Nanobody design against a Shewanella DUF4402 domain-containing protein

The starting design is a 117-residue nanobody that sits across several strands and loops of its target, a DUF4402 domain-containing protein from Shewanella. All structures and outcomes here are computed predictions, untested by experiment.

Target sequence: MLNILLTAAIGQAGFNLVYPVDIAEHTTLQLGDVLNTADSVCQISSAGRTGSGCLTSDANVAQFNISAVGQSHINVVVHNVVTDHFTFEPNLQDGAQQQLFDIQSGQLTLIVGGKLTVIKPAENGSYTVNYTVEINYE

Starting nanobody: QVQLQESGGGLVQAGGSLRLSCKASGIILSRYLVTWYRQAPGKERELVALITTKGDTSTVDSVKGRFTISRDNVQNTVYLEMNNLKPEDTAVYYCNALDTATDTDYWGQGTQVTVSS

Predicted complex (target, then binder):
Amino acid sequence: MLNILLTAAIGQAGFNLVYPVDIAEHTTLQLGDVLNTADSVCQISSAGRTGSGCLTSDANVAQFNISAVGQSHINVVVHNVVTDHFTFEPNLQDGAQQQLFDIQSGQLTLIVGGKLTVIKPAENGSYTVNYTVEINYE
Amino acid sequence: QVQLQESGGGLVQAGGSLRLSCKASGIILSRYLVTWYRQAPGKERELVALITTKGDTSTVDSVKGRFTISRDNVQNTVYLEMNNLKPEDTAVYYCNALDTATDTDYWGQGTQVTVSS
Repeated sequence: MLNILLTAAIGQAGFNLVYPVDIAEHTTLQLGDVLNTADSVCQISSAGRTGSGCLTSDANVAQFNISAVGQSHINVVVHNVVTDHFTFEPNLQDGAQQQLFDIQSGQLTLIVGGKLTVIKPAENGSYTVNYTVEINYE
Repeated sequence: QVQLQESGGGLVQAGGSLRLSCKASGIILSRYLVTWYRQAPGKERELVALITTKGDTSTVDSVKGRFTISRDNVQNTVYLEMNNLKPEDTAVYYCNALDTATDTDYWGQGTQVTVSS
């Protein structure tokens, strides 16, 4: 009976399965009424609403609810929107567009403000822009 | 006569820096919304950065953190400081000055920026 000896090794691989980070918009950002002239700027944050183009109106920052593994680090990036008529620059704390958050209990309320700059006047009316909030584990 | 003159372009290695200037004559540039645009061969012209009459600035995502727009009112000049340049930044860069009262604008002739790998 012929025995064949083979050289082999058993390797081990380790990995951790974690929950995906999840984000949901709870409150839509409402910038309010903005003067429709080139050079107008209106911005809003948790500190207030300011700018040469801010007309008196109700307004609010956005609120997002983030769910992640407890005691994790979440990197948040917000992305600008540019059209022929305006720019919209969402922002996080202190005007930042990228921020690392420490999540202790698996939940985070994210506040998003933004700055609108009018490049060229557009048709008067109500506008909605879609902006991106990107989140990942660090 | 109103003229905008861009300068400061050239050939630079990837990772390098350039500072573009847009110098105006015939207008007081601080009274204008000033925008830098760029156009690569075969591409549409795209906004890069702007500065308002009150000094507020905006930039597009692709250059955020790398490019800075500023104004020197004494020199009647707007600058675009470009750092960490990449081959995809290769384009002709134009400045535009928009009169916010009349919605009329002026364009410079452009300055070439070429970023080699």

Numbering runs sequentially along each chain, without an antibody scheme. Much of the interface comes from CDR2: L50 lies against target T117 and I119, T53 hydrogen-bonds to target D39, and S58 to target T87, E89 and T117. In the framework, L47 touches target V82, while D61 and K64 hydrogen-bond to target H79 and Q97, respectively. L33 in CDR1 meets target I119, and CDR3 reaches target A38, D39 and P121.

1. S58M/D103H replaces the serine that hydrogen-bonds to target T87, E89 and T117, and the CDR3 aspartate resting on target P121. By the model's reckoning, this variant is a far weaker binder than the starting design. It has no reliable placement on the target. Methionine lacks serine's hydroxyl, whose bonds may matter in this setting, but the effects of the two edits cannot be separated.

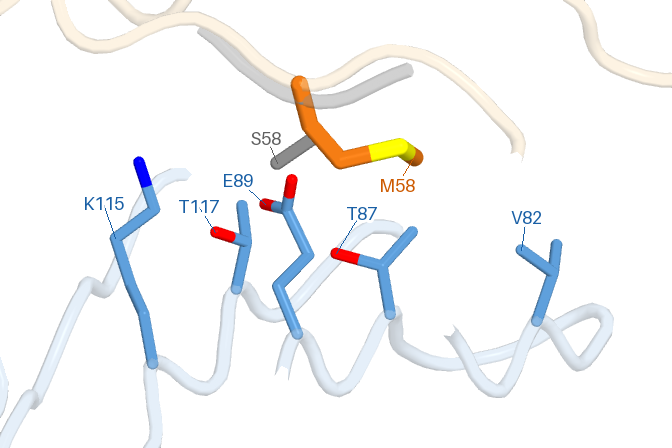
S58M overlaid on the earlier pose, with the old side chain gray, the new one orange, and target residues including T87, E89 and T117 blue. Dashes in these pictures mark polar contacts in a single prediction; the text follows the consensus of the predictions, so the two can differ.

2. L33R puts arginine in place of the CDR1 leucine lying against target I119. The predicted outcome for engagement of the target is a large loss. No convincing complex emerges, plausibly because a long, charged side chain cannot reproduce leucine's fit against a nonpolar residue.

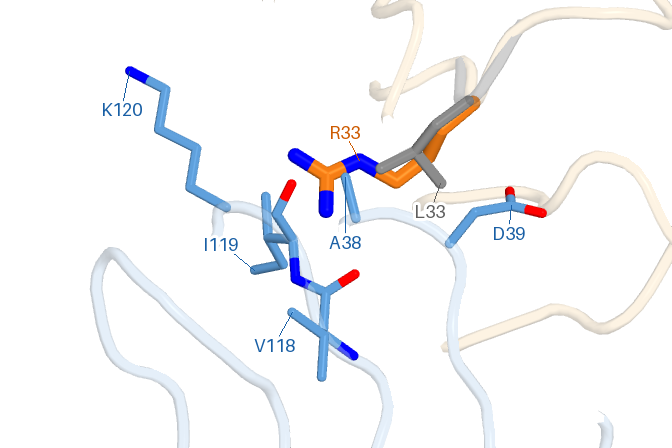
L33R overlaid on the earlier pose, near target D39, I119 and K120.

3. K54H/S58M changes the CDR2 lysine touching target S52, along with the serine bonded to target T87, E89 and T117. Modelled against the target, the variant shows a large loss in affinity. Its position is uncertain. The edit shared with the first variant casts suspicion on S58M in this background, although neither variant tests it alone.

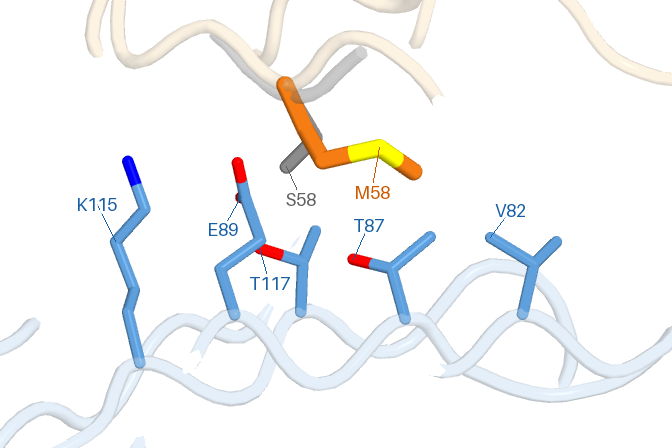
S58M overlaid on the earlier pose, beside target T87, E89 and T117.

4. T52Y exchanges a small CDR2 threonine, in contact with target D39, for tyrosine. Against the best design so far, still the starting one, predicted binding is far weaker. The model cannot place the nanobody with confidence, and a reasonable inference is that the ring needs more room than this spot offers.

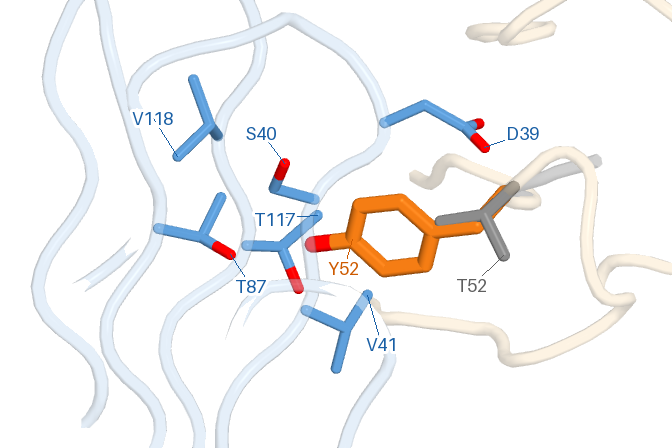
T52Y overlaid on the earlier pose, among target D39, V41 and T117.

5. L33I swaps the CDR1 leucine on target I119 for its isomer. The model rates this variant a much weaker binder than the best design so far. There is no dependable pose to inspect. Since size and hydrophobicity hardly change, shape probably matters: isoleucine branches closer to the backbone than leucine does.

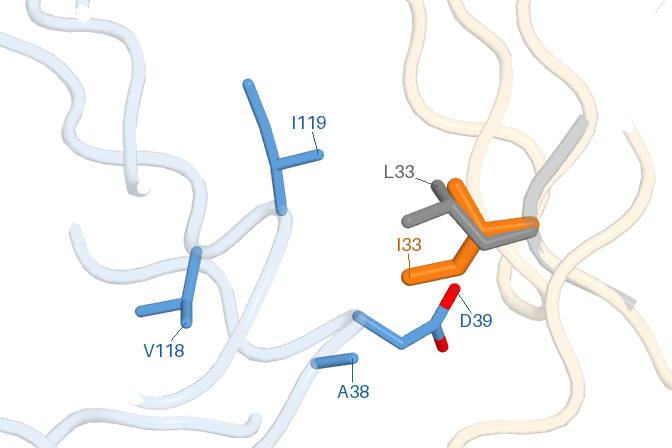
L33I overlaid on the earlier pose, near target A38, D39 and I119.

6. L98W enlarges a CDR3 leucine that only grazes target A38 and I119. The computed outcome for engagement is an improvement, and L98W is carried forward. W98 lies against target A38, K120 and P121, so its broad ring probably covers loop surface that leucine cannot reach. Elsewhere, binder L33 gains contact with target D39, and binder D61 with target N80. Binder T52 and T100 ease away from target D39, as does binder D103 from target P121.

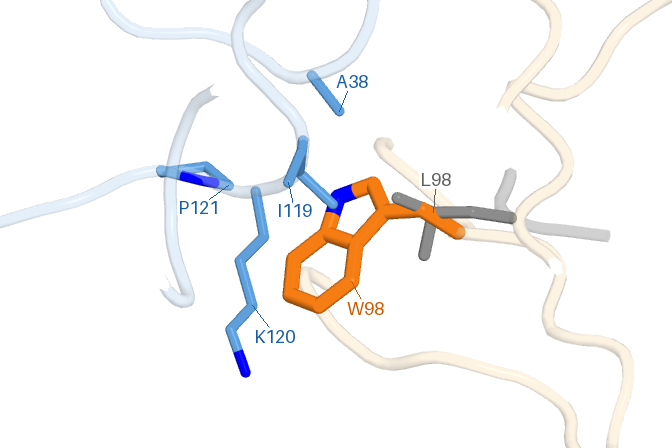
L98W with target A38, I119, K120 and P121.

7. T53I alters the CDR2 threonine that rests on target D39 and hydrogen-bonds to it through both backbone and side chain. Compared with the L98W design, the variant shows a large drop in predicted affinity. No trustworthy arrangement is found. Isoleucine keeps threonine's branching but lacks its hydroxyl, which likely deprives the target carboxylate of a partner.

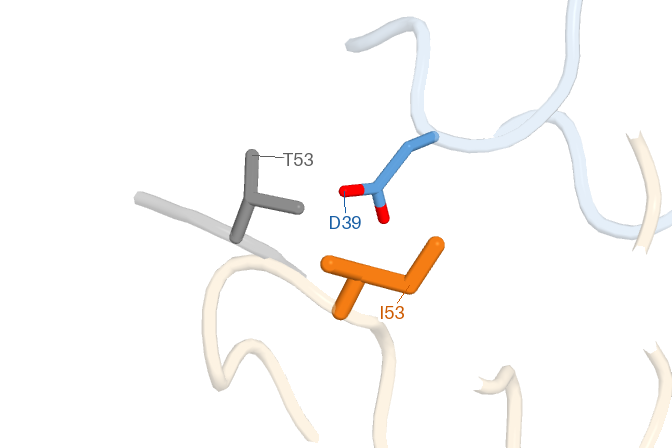
T53I beside target D39.

8. T52N/D103R edits two residues now only lightly engaged: T52 in CDR2 brushes target D39, V41 and T117, and D103 in CDR3 brushes target P121. Versus the best design so far, modelled binding is much weaker. The pose is unresolved, and such faint original contacts do not explain the result or show which edit is responsible.

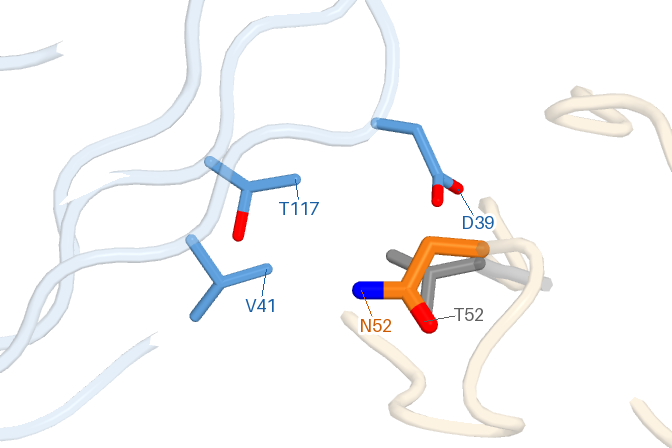
T52N overlaid on the earlier pose, with target D39, V41 and T117.

9. T35W places tryptophan at a CDR1 position whose threonine just reaches target I119. By the model's estimate, the variant binds far more weakly than the best design so far. It settles into no clear position, perhaps because the ring crowds its neighbours. A light contact need not mean that there is space to fill.

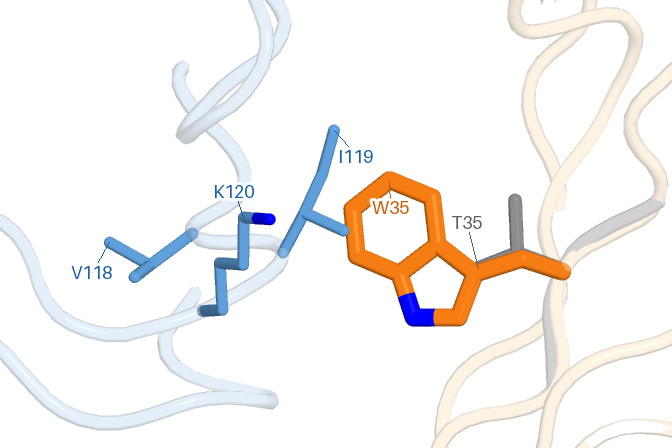
T35W overlaid on the earlier pose, near target V118, I119 and K120.

10. T35G/T53P replaces both the CDR1 threonine skimming target I119 and the CDR2 threonine bonded to target D39. The expected effect on engagement is a large loss. New contacts cannot be assigned. Proline has neither a hydroxyl nor a backbone NH to offer the aspartate, and glycine may loosen the binder's local structure, so either edit could contribute.

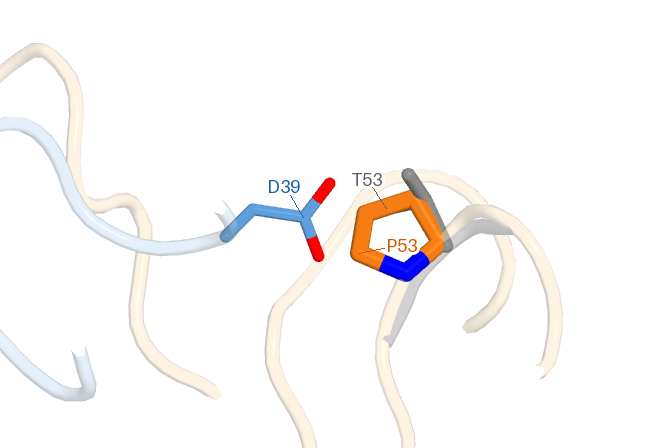
T53P overlaid on the earlier pose, beside target D39.

11. L50I/D56E makes two conservative CDR2 changes, at the leucine on target T117 and I119 and the aspartate marginally touching target V41 and K115. Assessed against the target, the variant shows a steep fall in computed affinity. No reliable complex results. Altered branching may spoil the fit at position 50, though the longer acid at 56 could also be responsible.

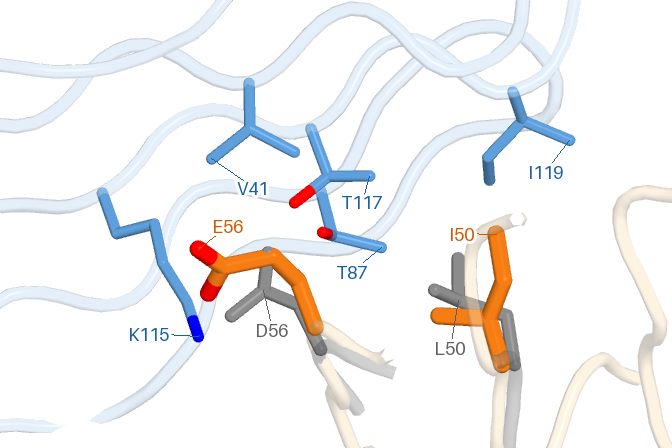
L50I/D56E with target V41, K115, T117 and I119.

12. L50S shrinks that same leucine, seated on target T117 and I119, to serine. Relative to the best design so far, predicted binding is far weaker. The model offers no firm placement. A small polar residue presumably cannot supply the close nonpolar packing of leucine, and this single edit shows that the prediction depends on position 50 itself.

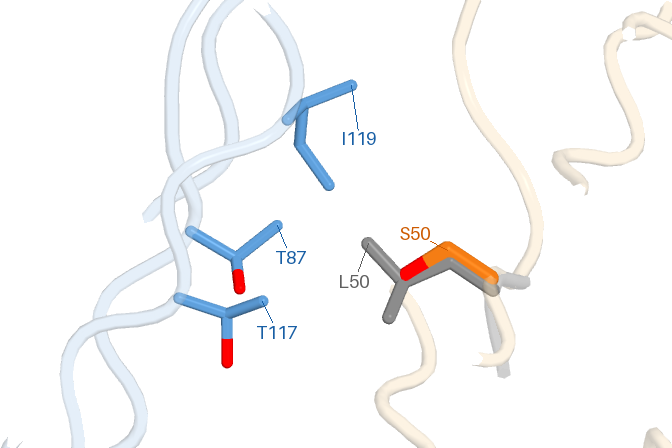
L50S with target T87, T117 and I119.

13. S58M/D103H is now made on the L98W design, where S58 hydrogen-bonds only to target E89 and D103 scarcely meets target P121. By the model's reckoning, this variant is a stronger binder than the best design so far, and both edits are kept. M58 rests against target T87 and E89, H103 has no persistent target contact, and binder D105 gains a salt bridge to target K120. The backbone bond from binder T57 to target K115 disappears, as does the packing of binder V60 and D61 against target V82 and N80, respectively. Neither edit can take sole credit. The same pair fares badly without W98, which suggests that tryptophan anchors an arrangement less reliant on serine's hydrogen bonds.

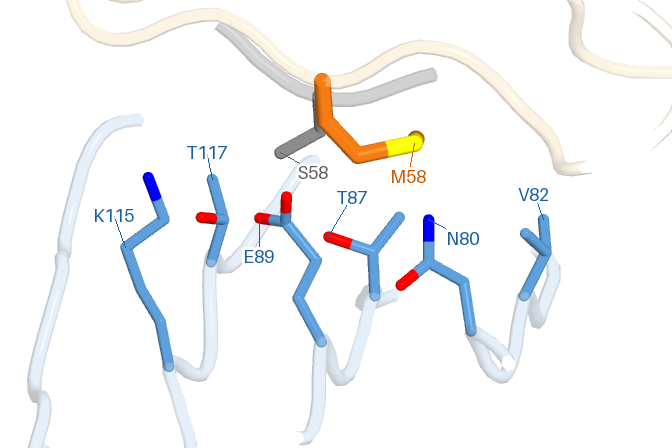
S58M among target V82, T87, E89 and T117.

14. T52N/W98R changes the CDR2 threonine lightly touching target D39, V41 and T117, and the CDR3 tryptophan covering target A38, K120 and P121. The predicted outcome for engagement, compared with the newly updated design, is a large loss. The binding geometry is undetermined. Trading the ring for a positive charge near target K120 is a plausible cause, but T52N also appears in the eighth variant and may share the blame.

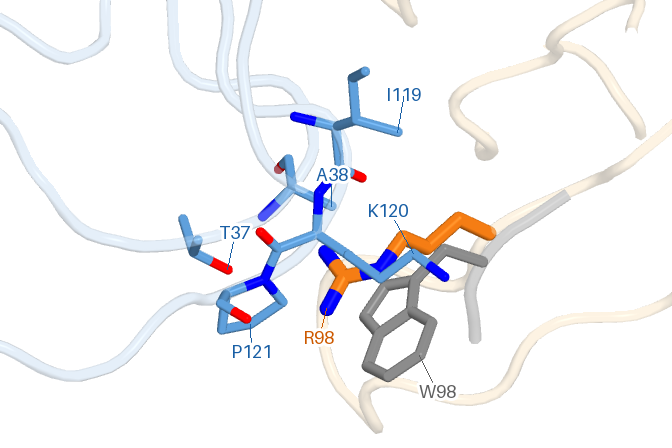
W98R overlaid on the earlier pose, near target A38, K120 and P121.

15. D105I substitutes isoleucine for the CDR3 aspartate paired with target K120. Set against the best design so far, the variant shows a large loss in modelled affinity. No credible pose remains. Isoleucine cannot form a salt bridge, so the missing charge pair is the likely reason.

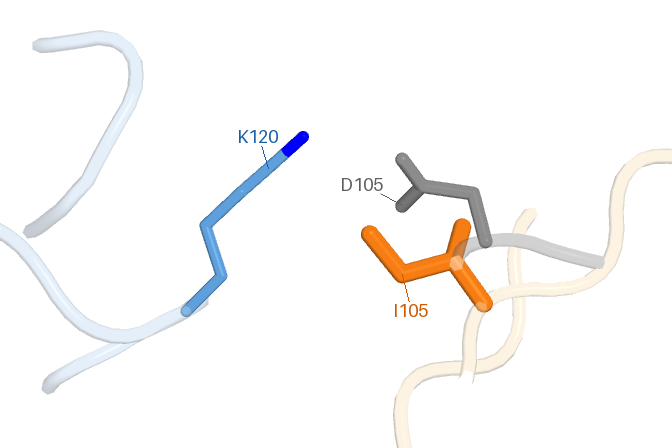
D105I overlaid on the earlier pose, beside target K120.

The best design overall is S58M/L98W/D103H. It has a confidently modelled interface and is predicted to bind far better than the starting design.

Final nanobody: QVQLQESGGGLVQAGGSLRLSCKASGIILSRYLVTWYRQAPGKERELVALITTKGDTMTVDSVKGRFTISRDNVQNTVYLEMNNLKPEDTAVYYCNAWDTATHTDYWGQGTQVTVSS

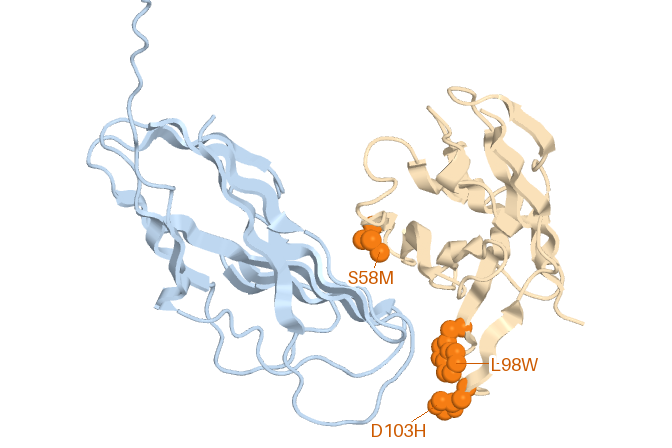
The whole final complex, with the target pale blue, the binder pale orange, and the side chains from S58M/L98W/D103H as orange spheres.

For this target, the predictions favor nonpolar packing bordered by polar partners. Leucines at binder positions 33 and 50 cover target I119, and binder L47 meets target V82. In CDR3, they favor a broad aromatic side chain at 98 against target A38, K120 and P121, and an acid at 105 opposite target K120. Binder position 53 appears to need a small hydrogen-bond donor such as threonine for target D39. Binder T59, D61 and K64 keep hydrogen bonds to target N80, H79 and Q97, though no variant tests them. Methionine at 58 with histidine at 103 is favored only once W98 is present.

The predictions disfavor large rings at binder positions 35 and 52, charge or altered branching at 33, a small polar residue at 50, and nonpolar replacements at 53 and 105. They also depend on context: edits rejected on one background can be favored once another part of the interface has changed.